# Changing an antibody against a DUF4326 protein

The target is a DUF4326 domain-containing protein from Stappiaceae.

Target sequence: MTPKRIQMTRNKPWRCEAPEAVKVDRSTKWGNPFRIGDDMPGAPGVPMDAEDVCQCFELLTIPTLPVHELTDKDLACWCAPGAPCHADVLLKYANRCAGQSSADGEM

Starting antibody Fv, numbered sequentially along each chain: VH: QITLKESGPTLVKPTQTLTLTCTFSGFSLSTGDIILSWIRQPPGKALEWLASIGEFDSKLNNPSLKSRLTVTKDTSKNQVVLTMTNMDPVDTATYYCARGFSGDGTPYYFDIWGQGTLVTVSS VL: DIQMTQSPSSLSTSVGDRVTITCRASQDISNNLAWYQQKPGKAPKLLIYAANKLQSGVASRFSGSGSGTDFTFTISSLQPEDVATYFCQQQYSLPYTFGQGTKLEIK

Predicted complex (target, then binder):
Amino acid sequence: MTPKRIQMTRNKPWRCEAPEAVKVDRSTKWGNPFRIGDDMPGAPGVPMDAEDVCQCFELLTIPTLPVHELTDKDLACWCAPGAPCHADVLLKYANRCAGQSSADGEM
Amino acid sequence: QITLKESGPTLVKPTQTLTLTCTFSGFSLSTGDIILSWIRQPPGKALEWLASIGEFDSKLNNPSLKSRLTVTKDTSKNQVVLTMTNMDPVDTATYYCARGFSGDGTPYYFDIWGQGTLVTVSS
Amino acid sequence: DIQMTQSPSSLSTSVGDRVTITCRASQDISNNLAWYQQKPGKAPKLLIYAANKLQSGVASRFSGSGSGTDFTFTISSLQPEDVATYFCQQQYSLPYTFGQGTKLEIK
């Protein structure tokens, strides 16, 4: 039941296994604008690695995204299992304060 | 009711490592709309952003200072710690802890600052 | 790095006057600009964020305008307590950078 990251591959139809998962690759508004191998912002000639692009995504991109739309949803991306991925960042932010009390009602 | 307070040494010798602690109250990093940042101001000069840390330990450092900076947090103590290696007289500045807040889909803006601590680097 | 250039560097004017300070970014930063007030020996205080939005608890005589590269900060009617140095700051890209400041005095 815990929302998870799902790897998209061309060899396996991930939509059959997780038809309700949300695609978060660069074809959607959820994509990471920071690319591995591009220069670190403010540091010409210093390429970003996978961890760098995720840290930039968290601190620079997340605040501008409506991450609440992803609450309780599995997220699909191309990243290999275990590799640093912006989808893991989205999962953390979309599901962080799931404790909103039902006693407050809906407005 | 929201406060940030910087603490640490006020005098450091060249080559030594500076460690500053920011103790905050009245808010939590776990809301996700907040980051904590270190910003310094050399005497008579512009403010310079040093580093930021978020709820899930994501960190960004000013690239001009590269590996000299380490920022960490201790959520049990409501503290963020800056470590800066190989101090030099040009690093003499007032060091501020600042809260970054994001509302309405905006980037983080530094809405609340500590009073700052002057660190002098002198032989 | 994105350079932030303020004009003027200092200004002396009378209580009740309109004060205008400009800030120019070395590249397009959209509306990602803040204005701060700093009194001698004190920490900066956020006045304006997102170019034109007034921070909670800040007097309505302060305002901001502009987008792209050219930004303006205005005090509609200068008060004695407004003696300070004023800074712009871009939040568009790393490293975050600040203007050199405009020192405001009352004659």

The structures here are computed rather than measured, so every effect on binding is a prediction.

## Heavy-chain proline 107 to leucine and tyrosine 108 to tryptophan

Q: How do two larger side chains fare in CDR-H3?

A: They are predicted to destabilize the complex. Pro107 grazes target Pro63, and Tyr108 rests against target Leu59 and Pro63. The variant cannot be placed reliably, and neither change can be blamed alone.

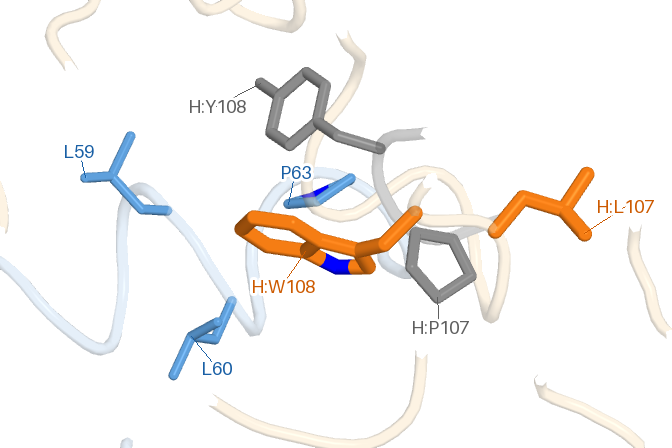
Heavy-chain proline 107 to leucine and tyrosine 108 to tryptophan, overlaid on the earlier pose, with old side chains gray, new ones orange and target Leu59, Leu60 and Pro63 blue. Only one of the repeated predictions is pictured each time, with dashes for its possible hydrogen bonds; only those that persist from model to model count as bonds in the text.

## Heavy-chain glutamate 55 to tryptophan

Q: What if a CDR-H2 acid becomes aromatic?

A: The result is a predicted loss. Glu55 lightly contacts target Tyr93 and Arg96, while the variant's pose is uncertain. Tryptophan may be too bulky, or the negative charge near the arginine may matter.

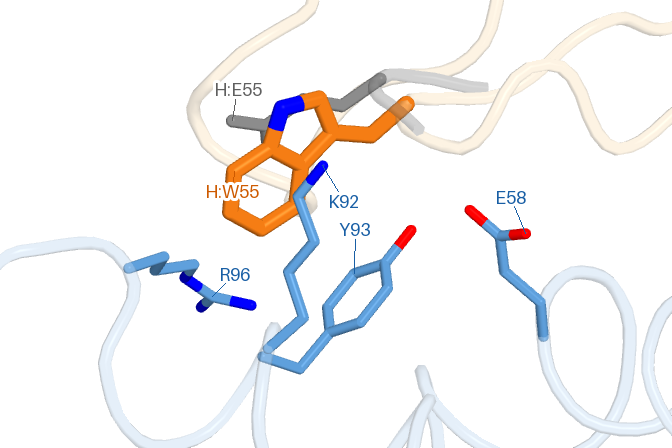
Heavy-chain glutamate 55 to tryptophan, near target Glu58, Lys92, Tyr93 and Arg96.

## Light-chain leucine 94 to isoleucine

Q: Does moving a side-chain branch in CDR-L3 matter?

A: It brings a large predicted gain, making this the current lead. Leu94 touches target Pro41 and Leu60 and shares a backbone hydrogen bond with target Gly42; Ile94 keeps only Pro41. Target Gln55 gains a hydrogen bond from the heavy-chain Lys59 backbone but loses contact with heavy-chain Ser58. These exchanges do not readily explain so large a gain.

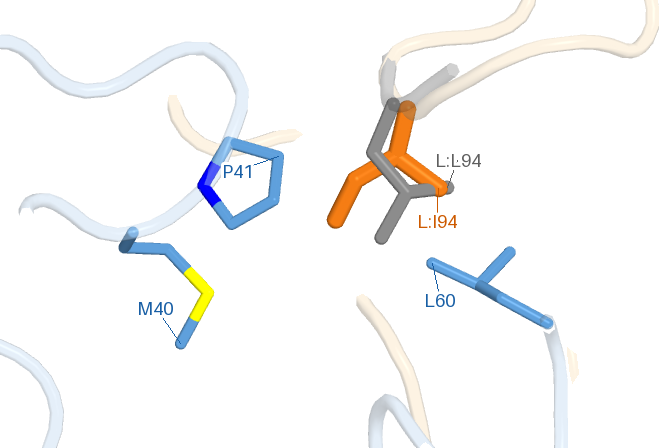
Light-chain leucine 94 to isoleucine, near target Met40, Pro41 and Leu60.

## Heavy-chain threonine 31 to serine

Q: What does removing a methyl group in CDR-H1 do?

A: Predicted binding is about the same, so the current lead stays. The Thr31 backbone hydrogen-bonds to target Arg96, whereas Ser31 makes no lasting contact, suggesting that bond is dispensable.

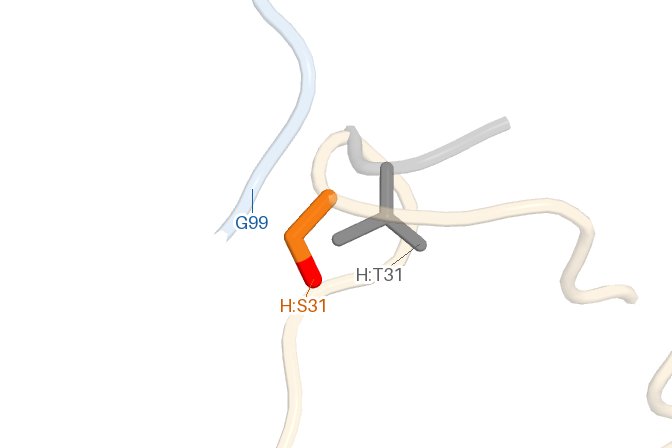
Heavy-chain threonine 31 to serine, near target Gly99, with the old binder overlaid on the new pose.

## Heavy-chain threonine 106 to leucine and proline 107 to valine

Q: Do branched hydrophobic residues suit this stretch of CDR-H3?

A: The variant is expected to be a much weaker binder. Thr106 skims target Pro63 and Thr64, and Pro107 leans on that threonine. No dependable pose emerges afterward. Losing proline's rigidity could disturb the loop, though this trial cannot separate the changes.

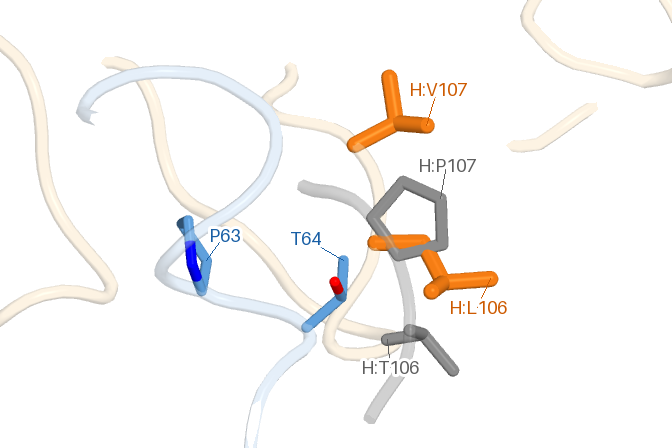
Heavy-chain threonine 106 to leucine and proline 107 to valine, near target Pro63 and Thr64.

## Heavy-chain glycine 32 to aspartate

Q: How does an added acid fare in CDR-H1?

A: It is predicted to destabilize the complex greatly. Gly32 brushes target Tyr93 and Arg96, but the variant has no reliable placement. Despite the nearby positive charge, the loop may need glycine's small size or flexibility.

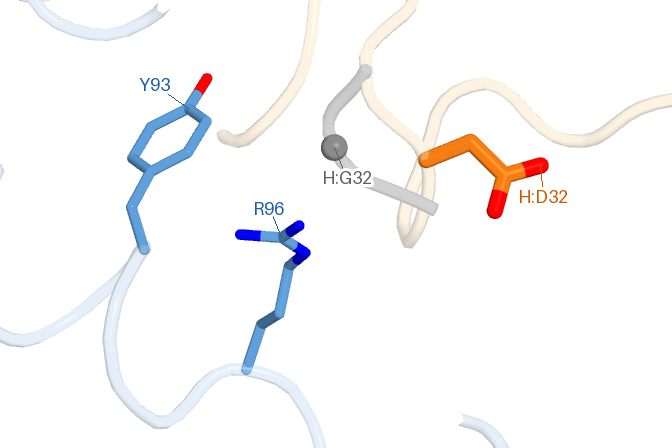
Heavy-chain glycine 32 to aspartate, overlaid on the earlier pose near target Tyr93 and Arg96.

## Heavy-chain threonine 31 to serine and glycine 105 to tyrosine

Q: What happens when the CDR-H1 serine accompanies a new ring in CDR-H3?

A: The pair is predicted to stabilize the complex, and both enter the current lead. Gly105 only grazes target Pro63 and Thr64, whereas Tyr105 lies against target Thr64, Leu65 and Pro66. Ser31 keeps the backbone bond to target Arg96. Heavy-chain Phe56 and Leu60 gain contacts with target Arg96 and Gln55, respectively. Since Ser31 alone is neutral, Tyr105 probably supplies the gain by covering more surface.

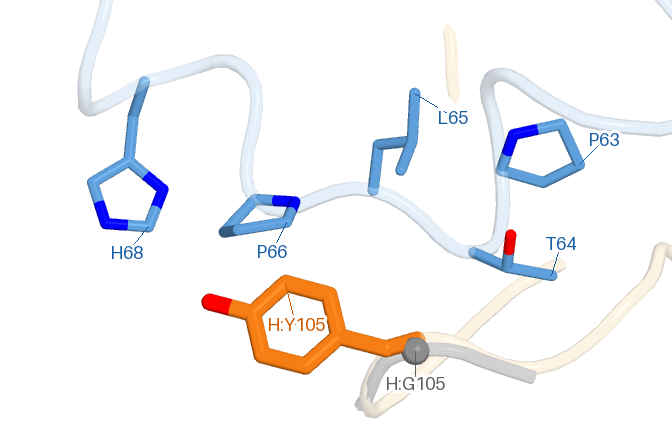
Heavy-chain glycine 105 to tyrosine, near target Pro63, Thr64, Leu65, Pro66 and His68.

## Heavy-chain glycine 32 to glutamate

Q: Does a longer acid behave differently at this CDR-H1 site?

A: It too gives a large predicted loss. Glu32 presses on target Tyr93, which glycine only brushes, but the antibody shifts and heavy-chain Ser31 loses its bond to target Arg96. Both acids may crowd this spot.

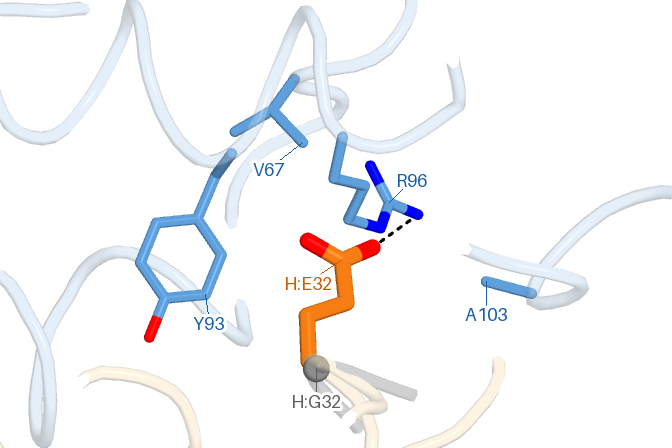
Heavy-chain glycine 32 to glutamate, near target Val67, Tyr93, Arg96 and Ala103.

## Heavy-chain aspartate 33 to isoleucine

Q: What if the next CDR-H1 residue turns hydrophobic?

A: This design is expected to be a stronger binder and becomes the current lead. Asp33, initially salt-bridged to target Arg96, scarcely reaches it by now. Ile33 nestles against target Ile62, Pro63 and Tyr93, a patch that likely prefers a nonpolar partner.

The backbones of heavy-chain Leu29 and Gly32 now hydrogen-bond to target Arg96, and that of heavy-chain Glu55 to target Glu58. The heavy-chain Ser31 bond disappears, as do the recently gained heavy-chain Phe56 and Leu60 contacts.

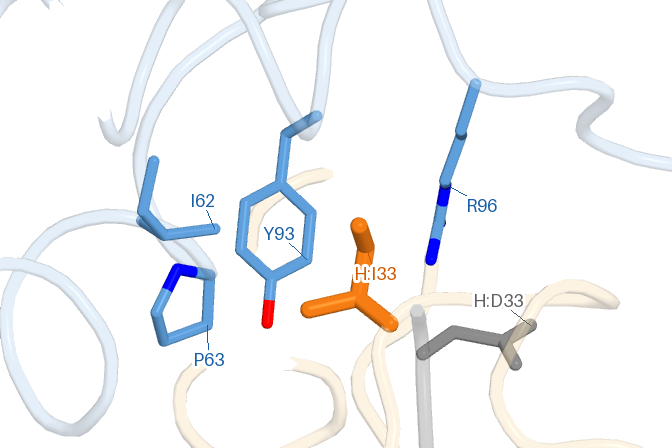
Heavy-chain aspartate 33 to isoleucine, near target Ile62, Pro63, Tyr93 and Arg96.

## Heavy-chain serine 102 to valine

Q: How does a similar hydrophobic swap fare in CDR-H3?

A: The predicted loss is large. Ser102 sits against target Pro63 and hydrogen-bonds to its backbone, while Val102 holds no steady contact. The pose moves, costing heavy-chain Leu29 and Glu55 their backbone bonds and Glu55 its packing against target Arg96. The serine hydroxyl probably anchors the loop.

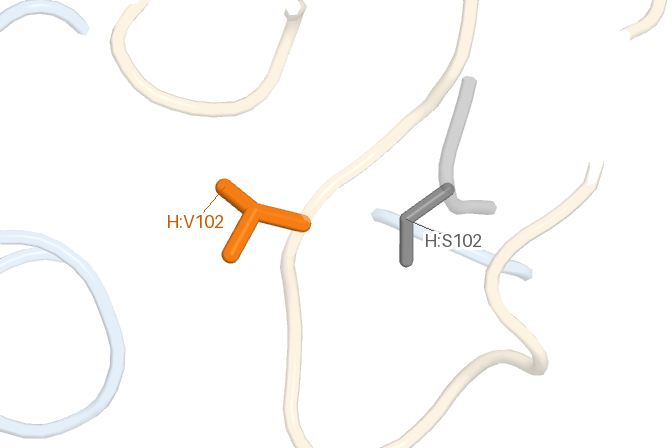
Heavy-chain serine 102 to valine, with the old binder overlaid on the new pose.

## Light-chain isoleucine 94 to leucine

Q: What does restoring the original CDR-L3 residue do?

A: Predicted stability barely moves, and Ile94 stays. Leucine keeps target Pro41 and recovers target Leu60 and the backbone bond with target Gly42. Isoleucine's earlier advantage may depend on the surrounding design.

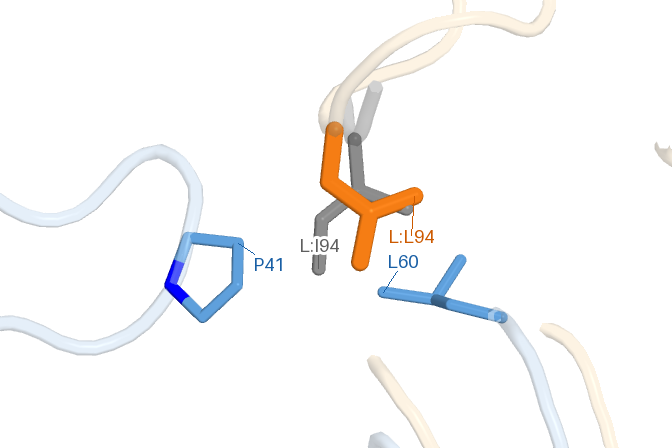
Light-chain isoleucine 94 to leucine, near target Pro41 and Leu60.

## Light-chain proline 95 to asparagine

Q: What if the neighboring CDR-L3 proline becomes polar?

A: Binding is expected to be similar, and the change is not kept. Pro95 grazes target Gly42; Asn95 has no persistent partner, although light-chain Ile94 now reaches target Leu60.

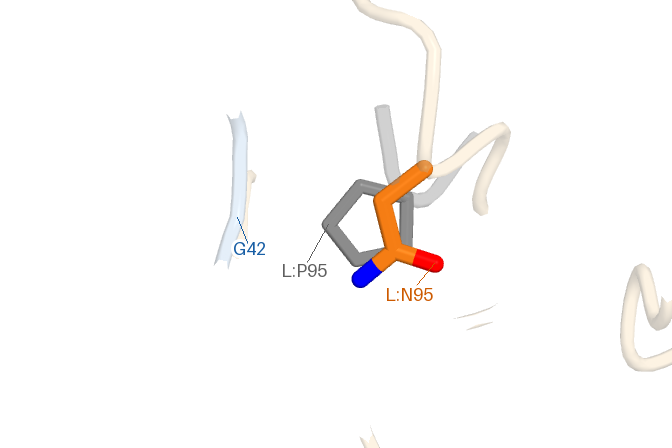
Light-chain proline 95 to asparagine, near target Gly42.

## Heavy-chain isoleucine 53 to tyrosine and tyrosine 105 to valine

Q: What follows when CDR-H2 gains a ring and CDR-H3 gives one up?

A: A much weaker binder is expected. Ile53 skims target Leu59, and Tyr105 covers target Thr64, Leu65 and Pro66. With two changes and no trustworthy new pose, the cause is unresolved.

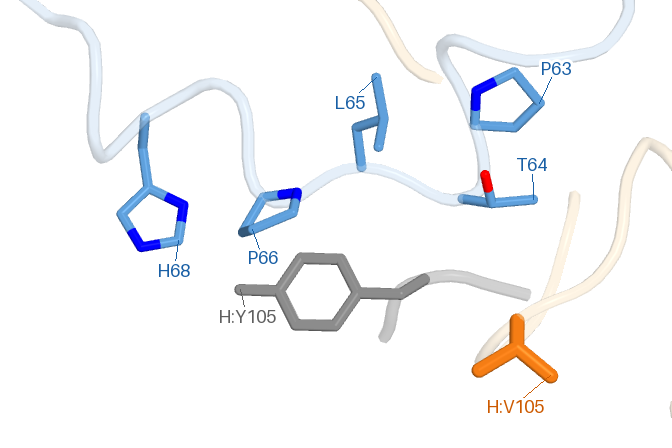
Heavy-chain tyrosine 105 to valine, overlaid on the earlier pose near target Thr64, Leu65 and Pro66.

## Heavy-chain glycine 54 to alanine and light-chain isoleucine 94 to leucine

Q: How does an extra CDR-H2 methyl combine with the CDR-L3 leucine?

A: The pair is predicted to be neutral, and neither is kept. Ala54 settles against target Glu58 and Leu59, which glycine hardly reaches, while Leu94 contacts target Leu60 as well as Pro41. Extra contact need not bring a predicted gain.

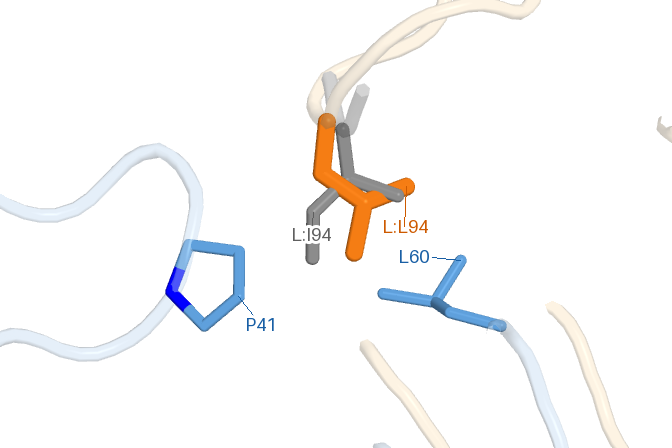
Light-chain isoleucine 94 to leucine, beside target Pro41 and Leu60.

## Heavy-chain phenylalanine 27 to serine and glutamate 55 to isoleucine

Q: What comes of replacing a CDR-H1 ring and a CDR-H2 charge?

A: Together they are predicted to destabilize the complex severely. Phe27 has no steady target contact, but Glu55 packs and forms a salt bridge with target Arg96, and its backbone bonds to target Glu58. The variant's placement is uncertain. Losing the salt bridge, or internal support from Phe27, could be responsible.

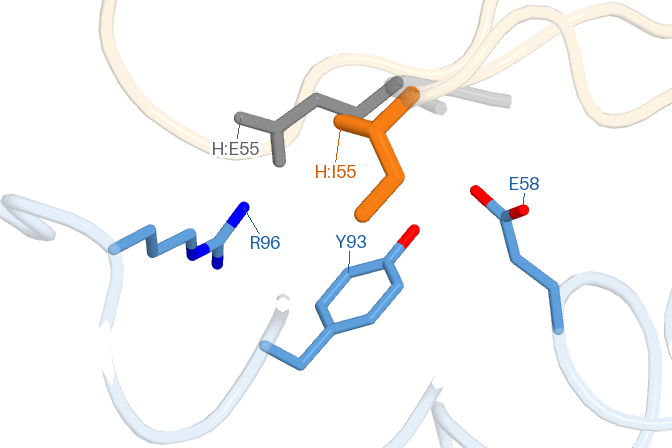
Heavy-chain glutamate 55 to isoleucine, overlaid on the earlier pose near target Glu58, Tyr93 and Arg96.

## Heavy-chain glycine 103 to arginine

Q: Does a positive charge in CDR-H3 make a difference?

A: No clear gain or loss is predicted, so the current lead stands. Neither residue consistently touches the target, and the arginine may simply face solvent.

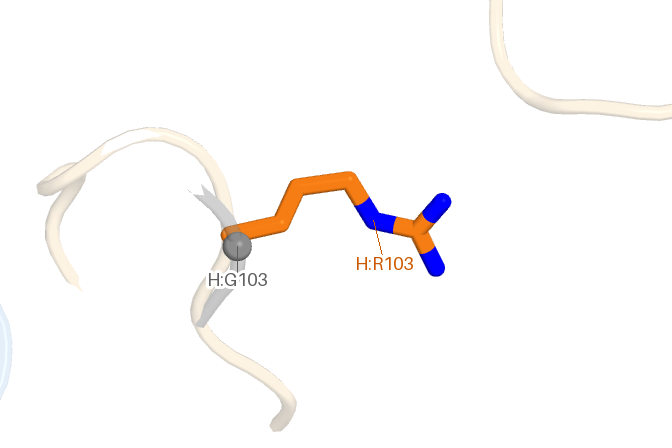
Heavy-chain glycine 103 to arginine, with no target residue close enough to show.

## Heavy-chain tyrosine 105 to threonine

Q: What if this CDR-H3 ring becomes a small polar side chain?

A: Predicted binding holds about level, and Tyr105 stays. Threonine contacts the same target Thr64, Leu65 and Pro66, while heavy-chain Thr106 adds a backbone-to-backbone hydrogen bond with target Pro63. A ring appears unnecessary here.

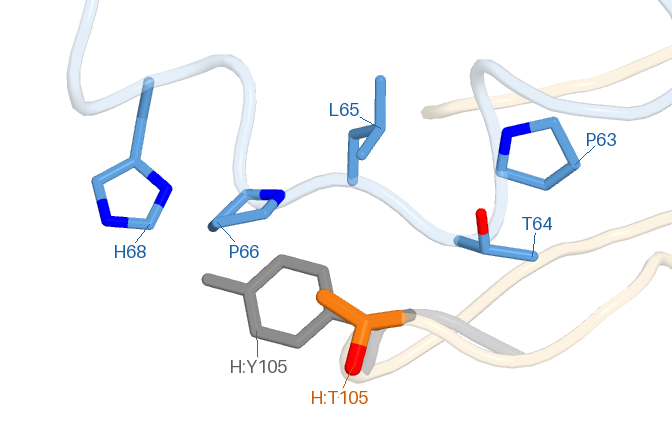
Heavy-chain tyrosine 105 to threonine, near target Pro63, Thr64, Leu65, Pro66 and His68.

## The resulting design

The best design carries light-chain leucine 94 to isoleucine, plus heavy-chain threonine 31 to serine, aspartate 33 to isoleucine and glycine 105 to tyrosine. It is expected to be a much stronger binder than the starting antibody.

Final sequence: VH: QITLKESGPTLVKPTQTLTLTCTFSGFSLSSGIIILSWIRQPPGKALEWLASIGEFDSKLNNPSLKSRLTVTKDTSKNQVVLTMTNMDPVDTATYYCARGFSGDYTPYYFDIWGQGTLVTVSS VL: DIQMTQSPSSLSTSVGDRVTITCRASQDISNNLAWYQQKPGKAPKLLIYAANKLQSGVASRFSGSGSGTDFTFTISSLQPEDVATYFCQQQYSIPYTFGQGTKLEIK

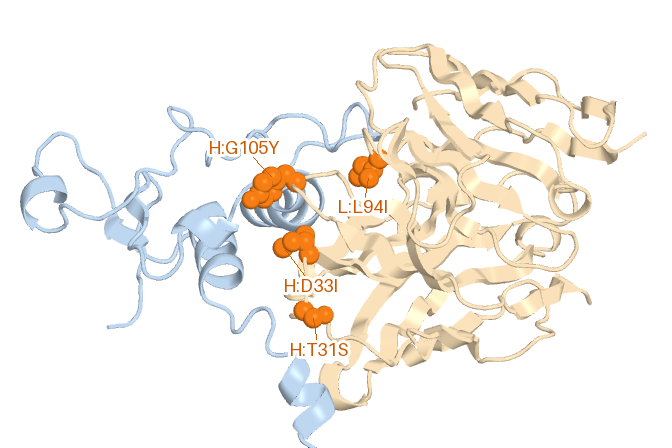
The final complex, with the target pale blue, the binder pale orange and changed side chains as orange spheres.

## What this target wants

The predictions favor covering the surface around target Pro63. On the heavy chain, that means hydrophobic Ile33, hydrogen-bonding Ser102, the retained Tyr108 ring, and tyrosine or threonine at 105 against target Thr64 through Pro66.

Target Arg96 pairs with acidic heavy-chain Glu55 and the CDR-H1 backbone. Heavy-chain Phe56, Ser58, Lys59 and Leu60, all untested, line the target helix containing Glu58 and Leu59. At light-chain 94, either isoleucine or leucine suits target Pro41 in the final design.

The predictions disfavor acids at heavy-chain 32, tryptophan at 55 and valine at 102. Paired changes at heavy-chain 106 and 107, 107 and 108, 53 and 105, or 27 and 55 also bring predicted losses, though their individual effects remain unknown.